# Fitting a minibinder to the strands of a DUF1934 protein

A tyrosine, followed along the chain by two glycines, marked the site: a broad aromatic ring beside a stretch of bare backbone. It belonged to our target, a DUF1934 domain-containing protein from Kandleria. Every structure and binding outcome here was computed, and none was measured.

The target sequence: MRKKIYYKSLFDYGGQKDKIEYIELGTYIKEEEHQIRMSTKDGEMRIFYDDENVRLMHNQSMLRFKKGERILNHYKTVQGEIPLVSEVESLNHTKDTLRFIYHLYQGEAHVARVFLYVRMQEPGVYA

The starting minibinder, 68 residues long: MLTEEERIIKYAREQFRRYLGLELEYPKVEGDYVYFRVLGKDFKILRENYKPAVIVAILLTANKMGVR

Here is the predicted structure of the unmutated complex.
Amino acid sequence: MRKKIYYKSLFDYGGQKDKIEYIELGTYIKEEEHQIRMSTKDGEMRIFYDDENVRLMHNQSMLRFKKGERILNHYKTVQGEIPLVSEVESLNHTKDTLRFIYHLYQGEAHVARVFLYVRMQEPGVYA
Amino acid sequence: MLTEEERIIKYAREQFRRYLGLELEYPKVEGDYVYFRVLGKDFKILRENYKPAVIVAILLTANKMGVR
């Protein structure tokens, strides 16, 4: 199903903040899990989620999350992989929104707290 | 013997080379902050928390690079 997708992630790390924002036409699919797909200026993004799990994919790189669990990820980069442990703080979704707060660790060291927000809207009429 | 500032810059350079194959531009430590530029983005990170902040800078840079 085609949607107008508003994506924002806010990275909070060591008292600093940075954000990634996109507004794109993309697709939303609900089967066993929800799927959001969009093409951005920085590549293809896919978000798979249900009530307990999230997979965030950007091109060939992926982060996996499960409520109540810390998961070791090998986050792919151009020259290797960064070992990052993921942890869910909160995961809430409605028919047309996703609100997801998570943490990343390298070993035991806290790296970032990330607030991810997605809002989906019926696309407007285009000529 | 490296100063603390030199160790911080060495760490940041090594991590960016290791994961992204990129060189930092204009790295310096000034006051409470570490500064560097990579792929046209300027970073200003807290000196006291530089190790995790460099990892975030790498993640943000990797996102911008995109891989097909």

In the predicted starting complex, the binder's second helix lay against the target's strands, reaching from target Val111 and that tyrosine, Tyr13, to Ile20 and His58. Its first helix met the target loop around Gln79, and its third strand approached target Gln16 and Asp18. Every change was made in the binder, and each variant was compared with the parent sequence, the best design up to that point.

## The ends of the second helix

The first variant changed Ala53 to Leu and Ile55 to Ser, and it ranked far worse. Early in the second helix, the alanine had rested on target Tyr13, and the isoleucine on target Gln106 and Val111. The variant could not be placed reliably, so crowding by leucine and lost packing with serine remained guesses.

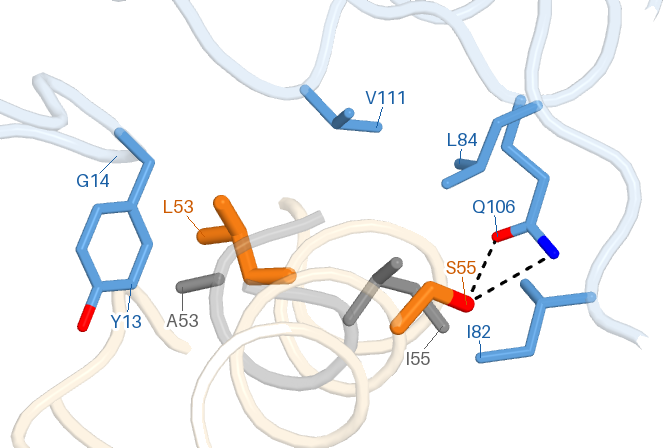
Ala53 to Leu and Ile55 to Ser, with old side chains gray, new ones orange, and target residues, including Tyr13 and Val111, blue. In every panel, a dashed line is a polar contact in that particular model; a bond that most other predictions lack is treated as absent in the text.

At the helix's other end, Lys64 to Asp with Val67 to His was expected to hurt badly. The lysine had grazed target Asp42, while the valine, in the following loop, had no lasting partner. Aspartate might have repelled Asp42, but there was no trustworthy complex to inspect.

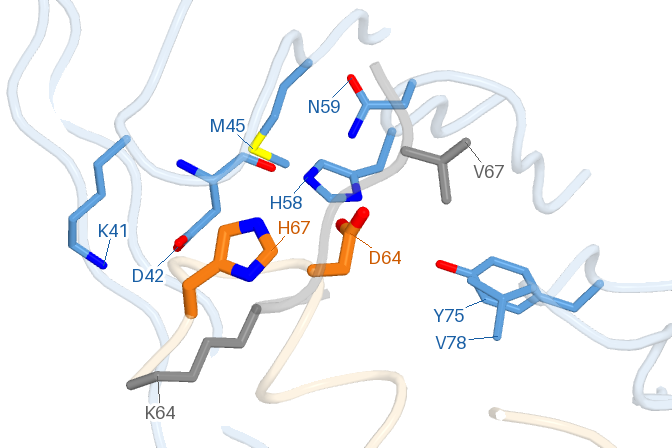
Lys64 to Asp and Val67 to His, laid onto the parent's pose near target Asp42 and Asn59.

Pro52 to Gly with Asn63 to His ranked better. Glycine gave up most of proline's contact with target Val111. Histidine kept asparagine's hydrogen bond to target Tyr22 and its contacts with Ile20 and His58, and added Asp42 and Met45. A polar ring plausibly filled this mixed patch more fully, although neither change was tested alone. Elsewhere, binder Leu46 traded a hydrogen bond to target Gln16 for one to the Gly14 backbone, and binder Lys64 formed a salt bridge with target Asp42. Both changes were carried forward.

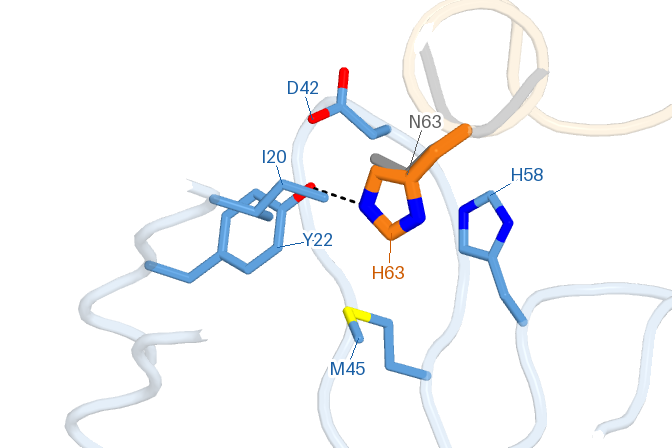
Asn63 to His among target Ile20, Tyr22, Asp42, Met45 and His58.

## The flanks: the target's glycine and glutamine loops

For Tyr19 to Phe with Leu46 to Tyr, predicted affinity was lower. In the first helix, phenylalanine preserved tyrosine's contacts with target Thr77, Gln79, Glu81 and Ile82. In the third strand, the new tyrosine lost the backbone pairing with target Gly14 and bonded to Gln16 instead, making it the likelier culprit.

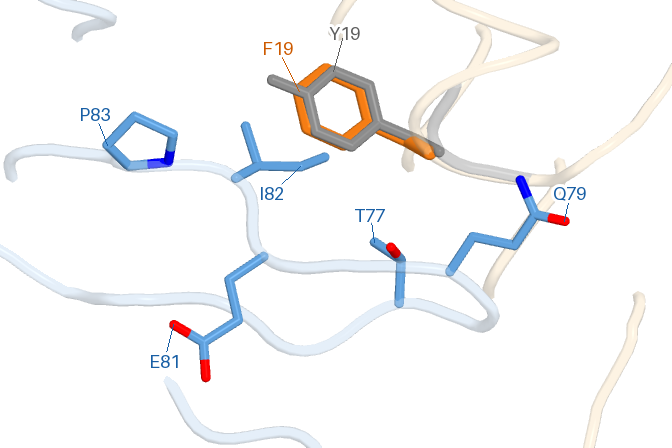
Tyr19 to Phe beside target Thr77, Gln79, Glu81 and Ile82.

Ile45 to Val with Asn49 to Lys was expected to enhance affinity. Either side chain at strand position 45 only skimmed target Tyr13, Gly14 and Gln16. In the next loop, lysine reached target Gly14, where asparagine had held no steady contact. Its length may have helped cover that bare backbone, but the credit belonged to the pair, and both entered the parent sequence.

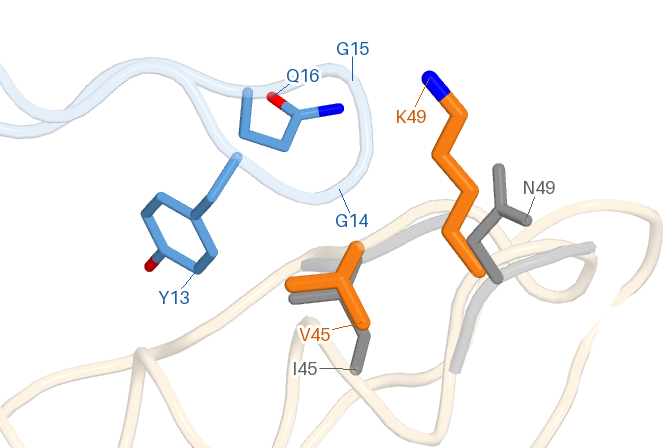
Ile45 to Val and Asn49 to Lys along target Tyr13 through Gln16.

Combining Arg18 to His with Ile58 to Trp was predicted to be very harmful. Histidine lost the backbone hydrogen bond to target Gln79, as did neighbouring binder Arg17. On the second helix, tryptophan pressed against target Tyr75, Thr77 and Ile82, where isoleucine had only brushed Ile82. Its bulk may have wedged the target loop away from the first helix.

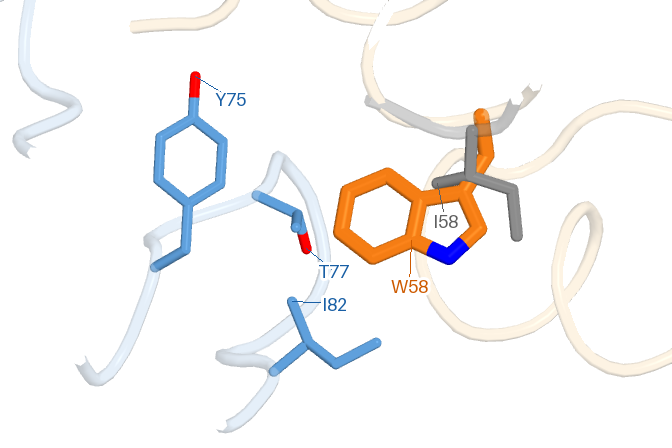
Ile58 to Trp against target Tyr75, Thr77 and Ile82.

Arg17 to Ser, by itself, was predicted to be harmless. The hydrogen bond to target Gln79 survived, as one might expect of a backbone interaction that had little need for arginine's length or charge. The parent sequence was retained, as it was after every tie.

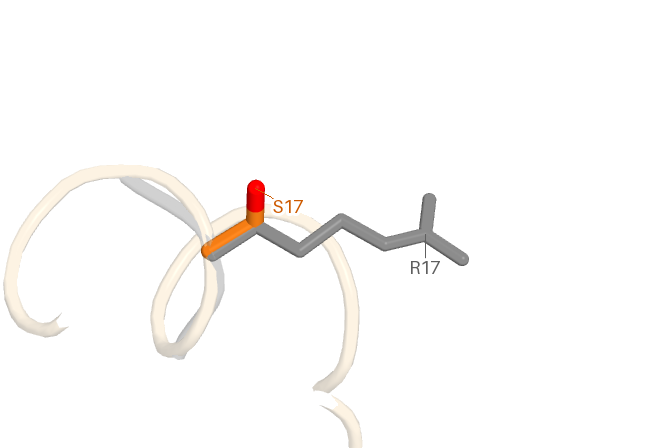
Arg17 to Ser, with no target residue near enough to draw.

## The second helix against the target's strands

Ala53 to Pro with His63 to Asn ranked far worse, and no dependable complex emerged. Proline, which lacks a backbone hydrogen to donate, may have disturbed the helix beside target Tyr13. Asparagine, meanwhile, removed the ring that had reached target Asp42 and Met45. Their effects could not be separated.

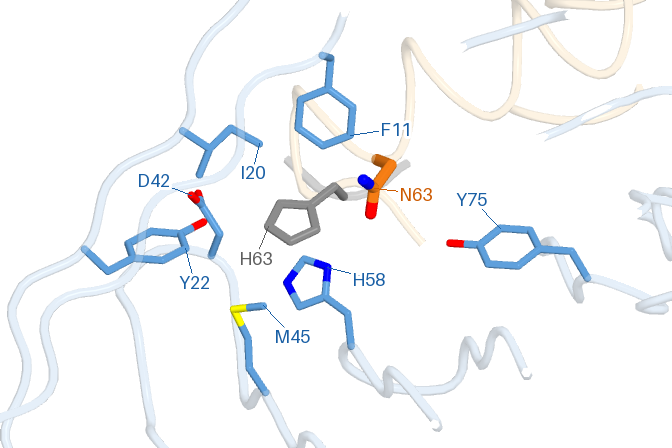
His63 to Asn near target Tyr22, Asp42, Met45 and His58.

Lys64 to Arg left predicted affinity about the same. Both side chains were positively charged, and in this comparison both made only glancing contact with target Asp42.

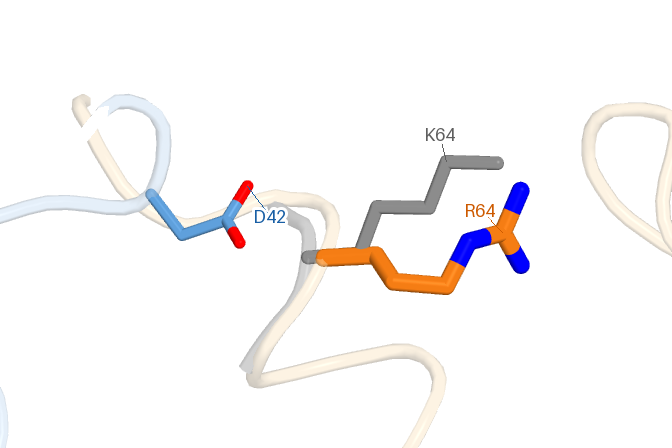
Lys64 to Arg beside target Asp42.

Val56 to Ile was expected to make little difference. In the middle of the helix, either branched side chain sat against target Tyr13, Val111 and Ala112. The extra carbon apparently fitted, but found no new partner.

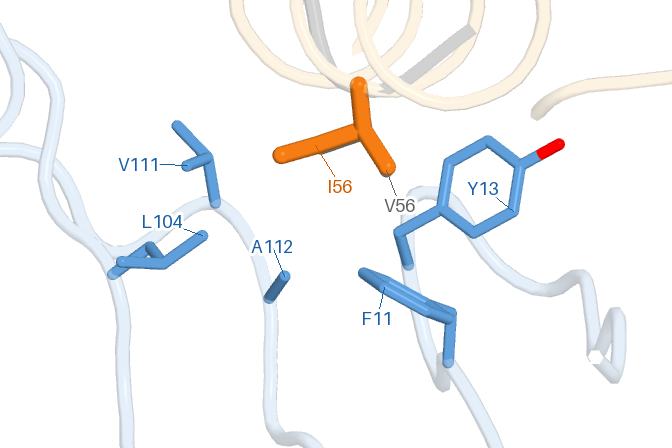
Val56 to Ile facing target Tyr13, Val111 and Ala112.

The single change Ile55 to Phe was expected to reduce affinity. Isoleucine had leaned on target Gln106, and the ring added Ile82 and Val111. Yet binder Leu46 lost its backbone bond to target Gly14 and its contact with Gly15, and binder Val56 left target Ala112. More local contact may have come at the expense of the overall fit.

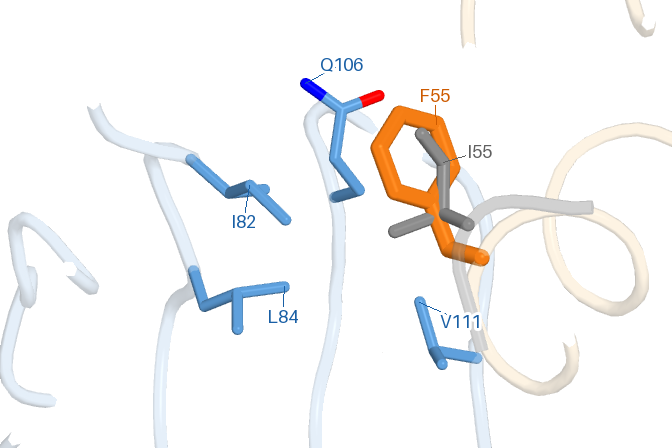
Ile55 to Phe among target Ile82, Leu84, Gln106 and Val111.

Arg18 to Leu with Ile55 to Val ranked level with the parent sequence. Leucine kept the backbone bond to target Gln79, so that bond did not require arginine. The shorter valine only just reached target Ile82, Leu84 and Gln106, suggesting that looser packing was tolerable there.

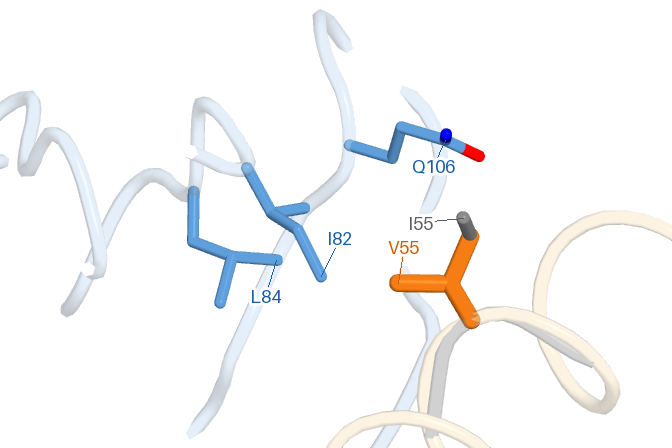
Ile55 to Val near target Ile82, Leu84 and Gln106.

Lys51 to Gly was predicted to be neutral. At the start of the helix, neither residue had much contact with target Gln106, so there was probably little to lose.

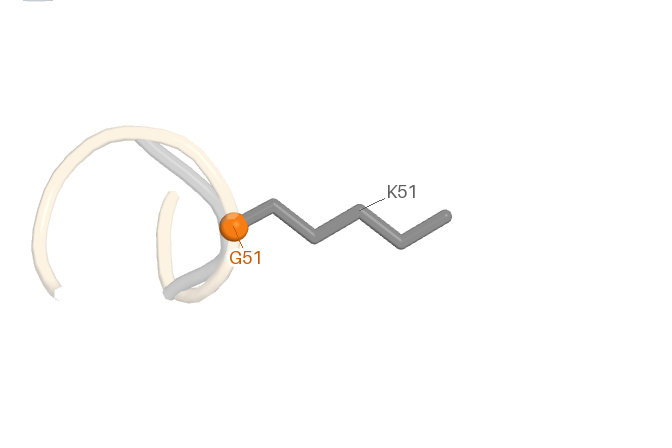
Lys51 to Gly, with no target residue within drawing range.

With Ala53 to Met and Ile55 to Ser, predicted affinity was much lower. Methionine spread over target Tyr13, Gly14 and Val111, where alanine had made slight contact at most. Serine replaced packing against target Gln106 with a hydrogen bond. Meanwhile, binder Leu46 and Lys49 lost contact with target Gly15 and Gly14, respectively. Perhaps methionine crowded the glycine loop, though serine's smaller nonpolar surface could also have mattered.

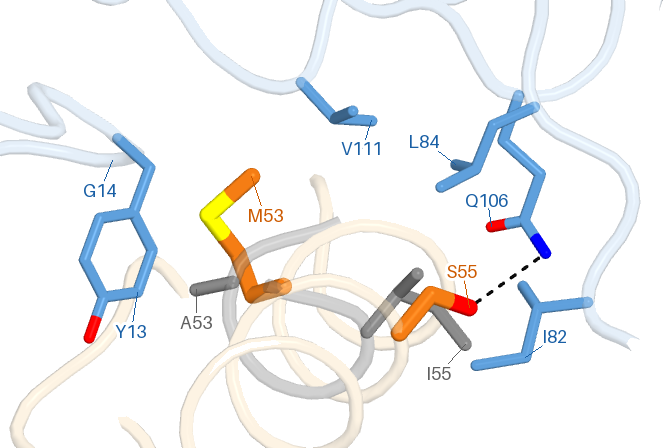
Ala53 to Met and Ile55 to Ser near target Tyr13, Gly14, Gln106 and Val111.

Farther along the helix, Ile58 to Tyr with Ala62 to Arg was expected to hurt greatly. Both old residues had scarcely met the target. Tyrosine now lay against target Thr77 and arginine hydrogen-bonded to target Ser61, but binder Tyr19 lost its backbone pairing with target Gln79. As with tryptophan, a large ring at 58 coincided with disruption at that loop, although again it came with another change.

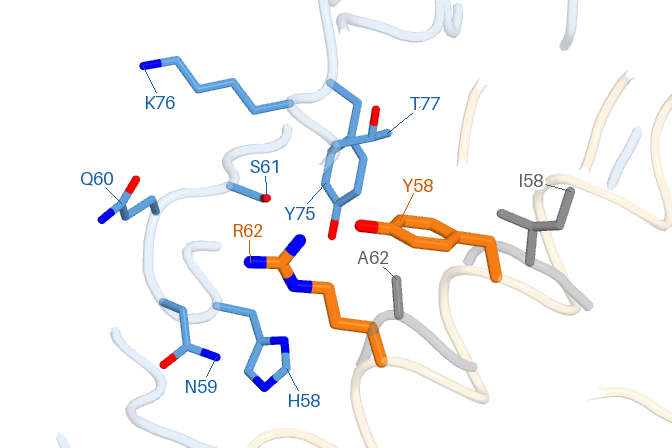
Ile58 to Tyr and Ala62 to Arg near target His58, Ser61 and Thr77.

Val45 to Ile with Ile55 to Phe ranked worse. Position 45 still only skirted the target's glycine loop, while phenylalanine added target Ile82 to the Gln106 contact. This time binder Leu46 kept its backbone bond, so losing it could not account for both phenylalanine results. The contacts left this outcome unexplained.

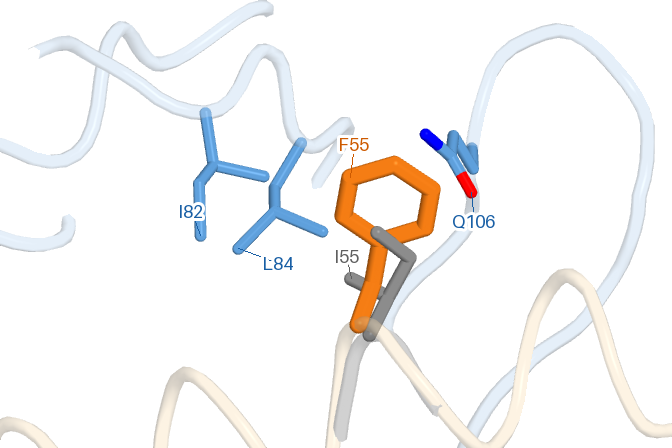
Ile55 to Phe beside target Ile82, Leu84 and Gln106.

Ile55 to Leu with Arg68 to Tyr was predicted to be harmless. Leucine, much like isoleucine in size, kept target Gln106 and added Ile82. At the binder's tail, tyrosine settled on target Thr77, where arginine had found no regular partner. The added contacts brought no net advantage.

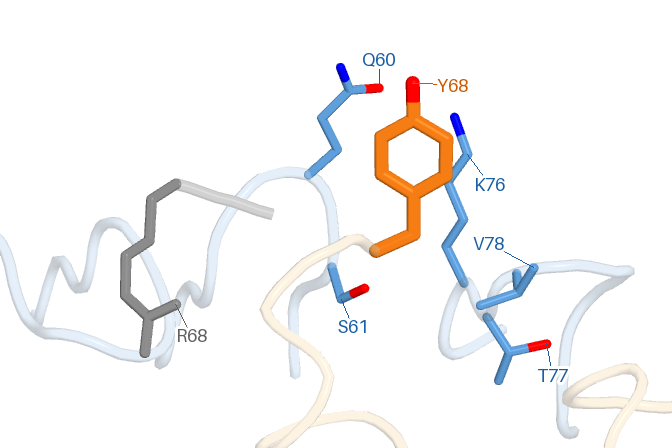
Arg68 to Tyr near target Lys76, Thr77 and Val78, with the old binder laid onto the new pose.

## The surface around target Phe11 and Tyr13

Val56 to Ala was expected to help. Alanine kept contact with target Tyr13 and Val111 while giving up Ala112. Around it, binder Phe43 and Val45 now packed against target Tyr13, and binder Ile55 against target Val111. Since isoleucine had been tolerated, valine probably caused no severe clash; more likely, a lone methyl group let its neighbours settle closer. Alanine joined the parent sequence.

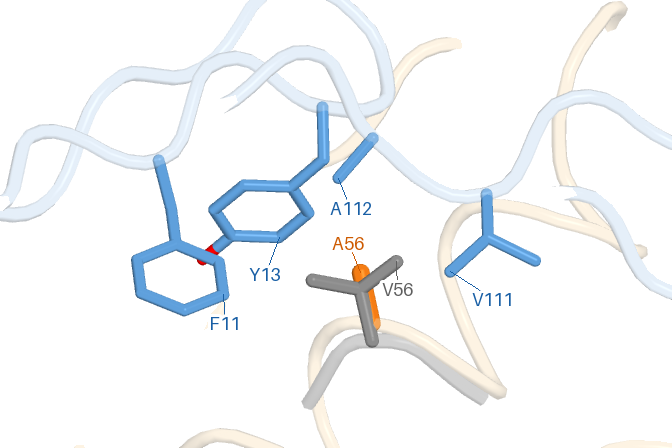
Val56 to Ala facing target Phe11, Tyr13, Val111 and Ala112.

Ile55 to Leu with Leu60 to Arg was predicted to be harmful. Position 55 kept target Gln106 and Val111, and leucine had been tolerated there before, so suspicion fell on arginine. It made a salt bridge with target Asp18 and still touched Ile20, but lost the old packing against Phe11 and Tyr13. A charge pair apparently could not repay the loss of that aromatic contact.

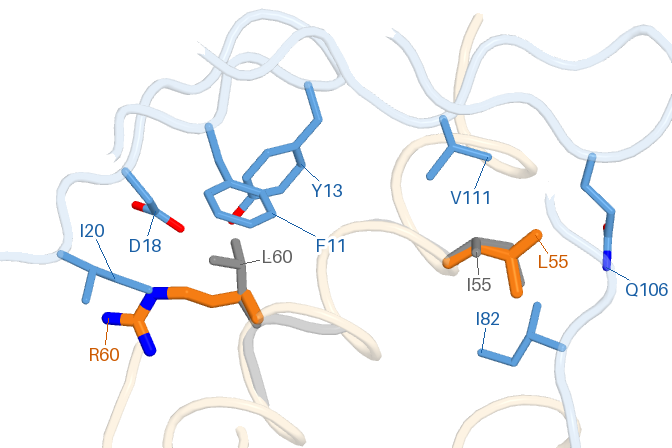
Leu60 to Arg and Ile55 to Leu with target Phe11, Tyr13, Asp18 and Gln106.

## The whole interface

The best design was the variant that introduced Ala56, with Val45, Lys49, Gly52 and His63 carried forward. It ranked far better than the start, and its modelled interface had high confidence.

Its sequence: MLTEEERIIKYAREQFRRYLGLELEYPKVEGDYVYFRVLGKDFKVLREKYKGAVIAAILLTAHKMGVR

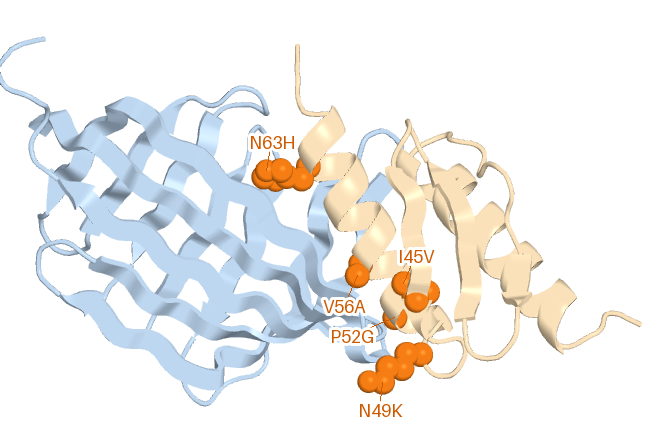
The final complex, with the target pale blue, the binder pale orange, and side chains that differ from the start as orange spheres.

So what did this target want from a binder? The predictions favored a close-lying helix with small residues near target Tyr13: alanine at binder position 56, supported by a single change, and probably at 53, which was only altered in pairs. They favored a medium aliphatic side chain at 55, leucine at 60 over target Phe11 and Tyr13, and histidine at 63 beside target Tyr22, introduced together with glycine at 52. Binder Leu59, never varied, covered target Tyr75 and Leu84.

On the flanks, the favored designs kept backbone hydrogen bonds from binder positions 17 to 19 to target Gln79, and from binder Leu46 to target Gly14, with binder Val45 and Lys49 alongside. Binder Lys41 and a positive side chain at 64 faced target Asp18 and Asp42, respectively.

The predictions argued against phenylalanine at binder position 55 and, less certainly because the changes were paired, against bulk or proline at 53, serine at 55, large rings at 46 or 58, arginine at 60 and aspartate at 64. Bigger side chains often touched more of the target, yet the best-ranked fit came with a small residue in the middle and both flanks in place.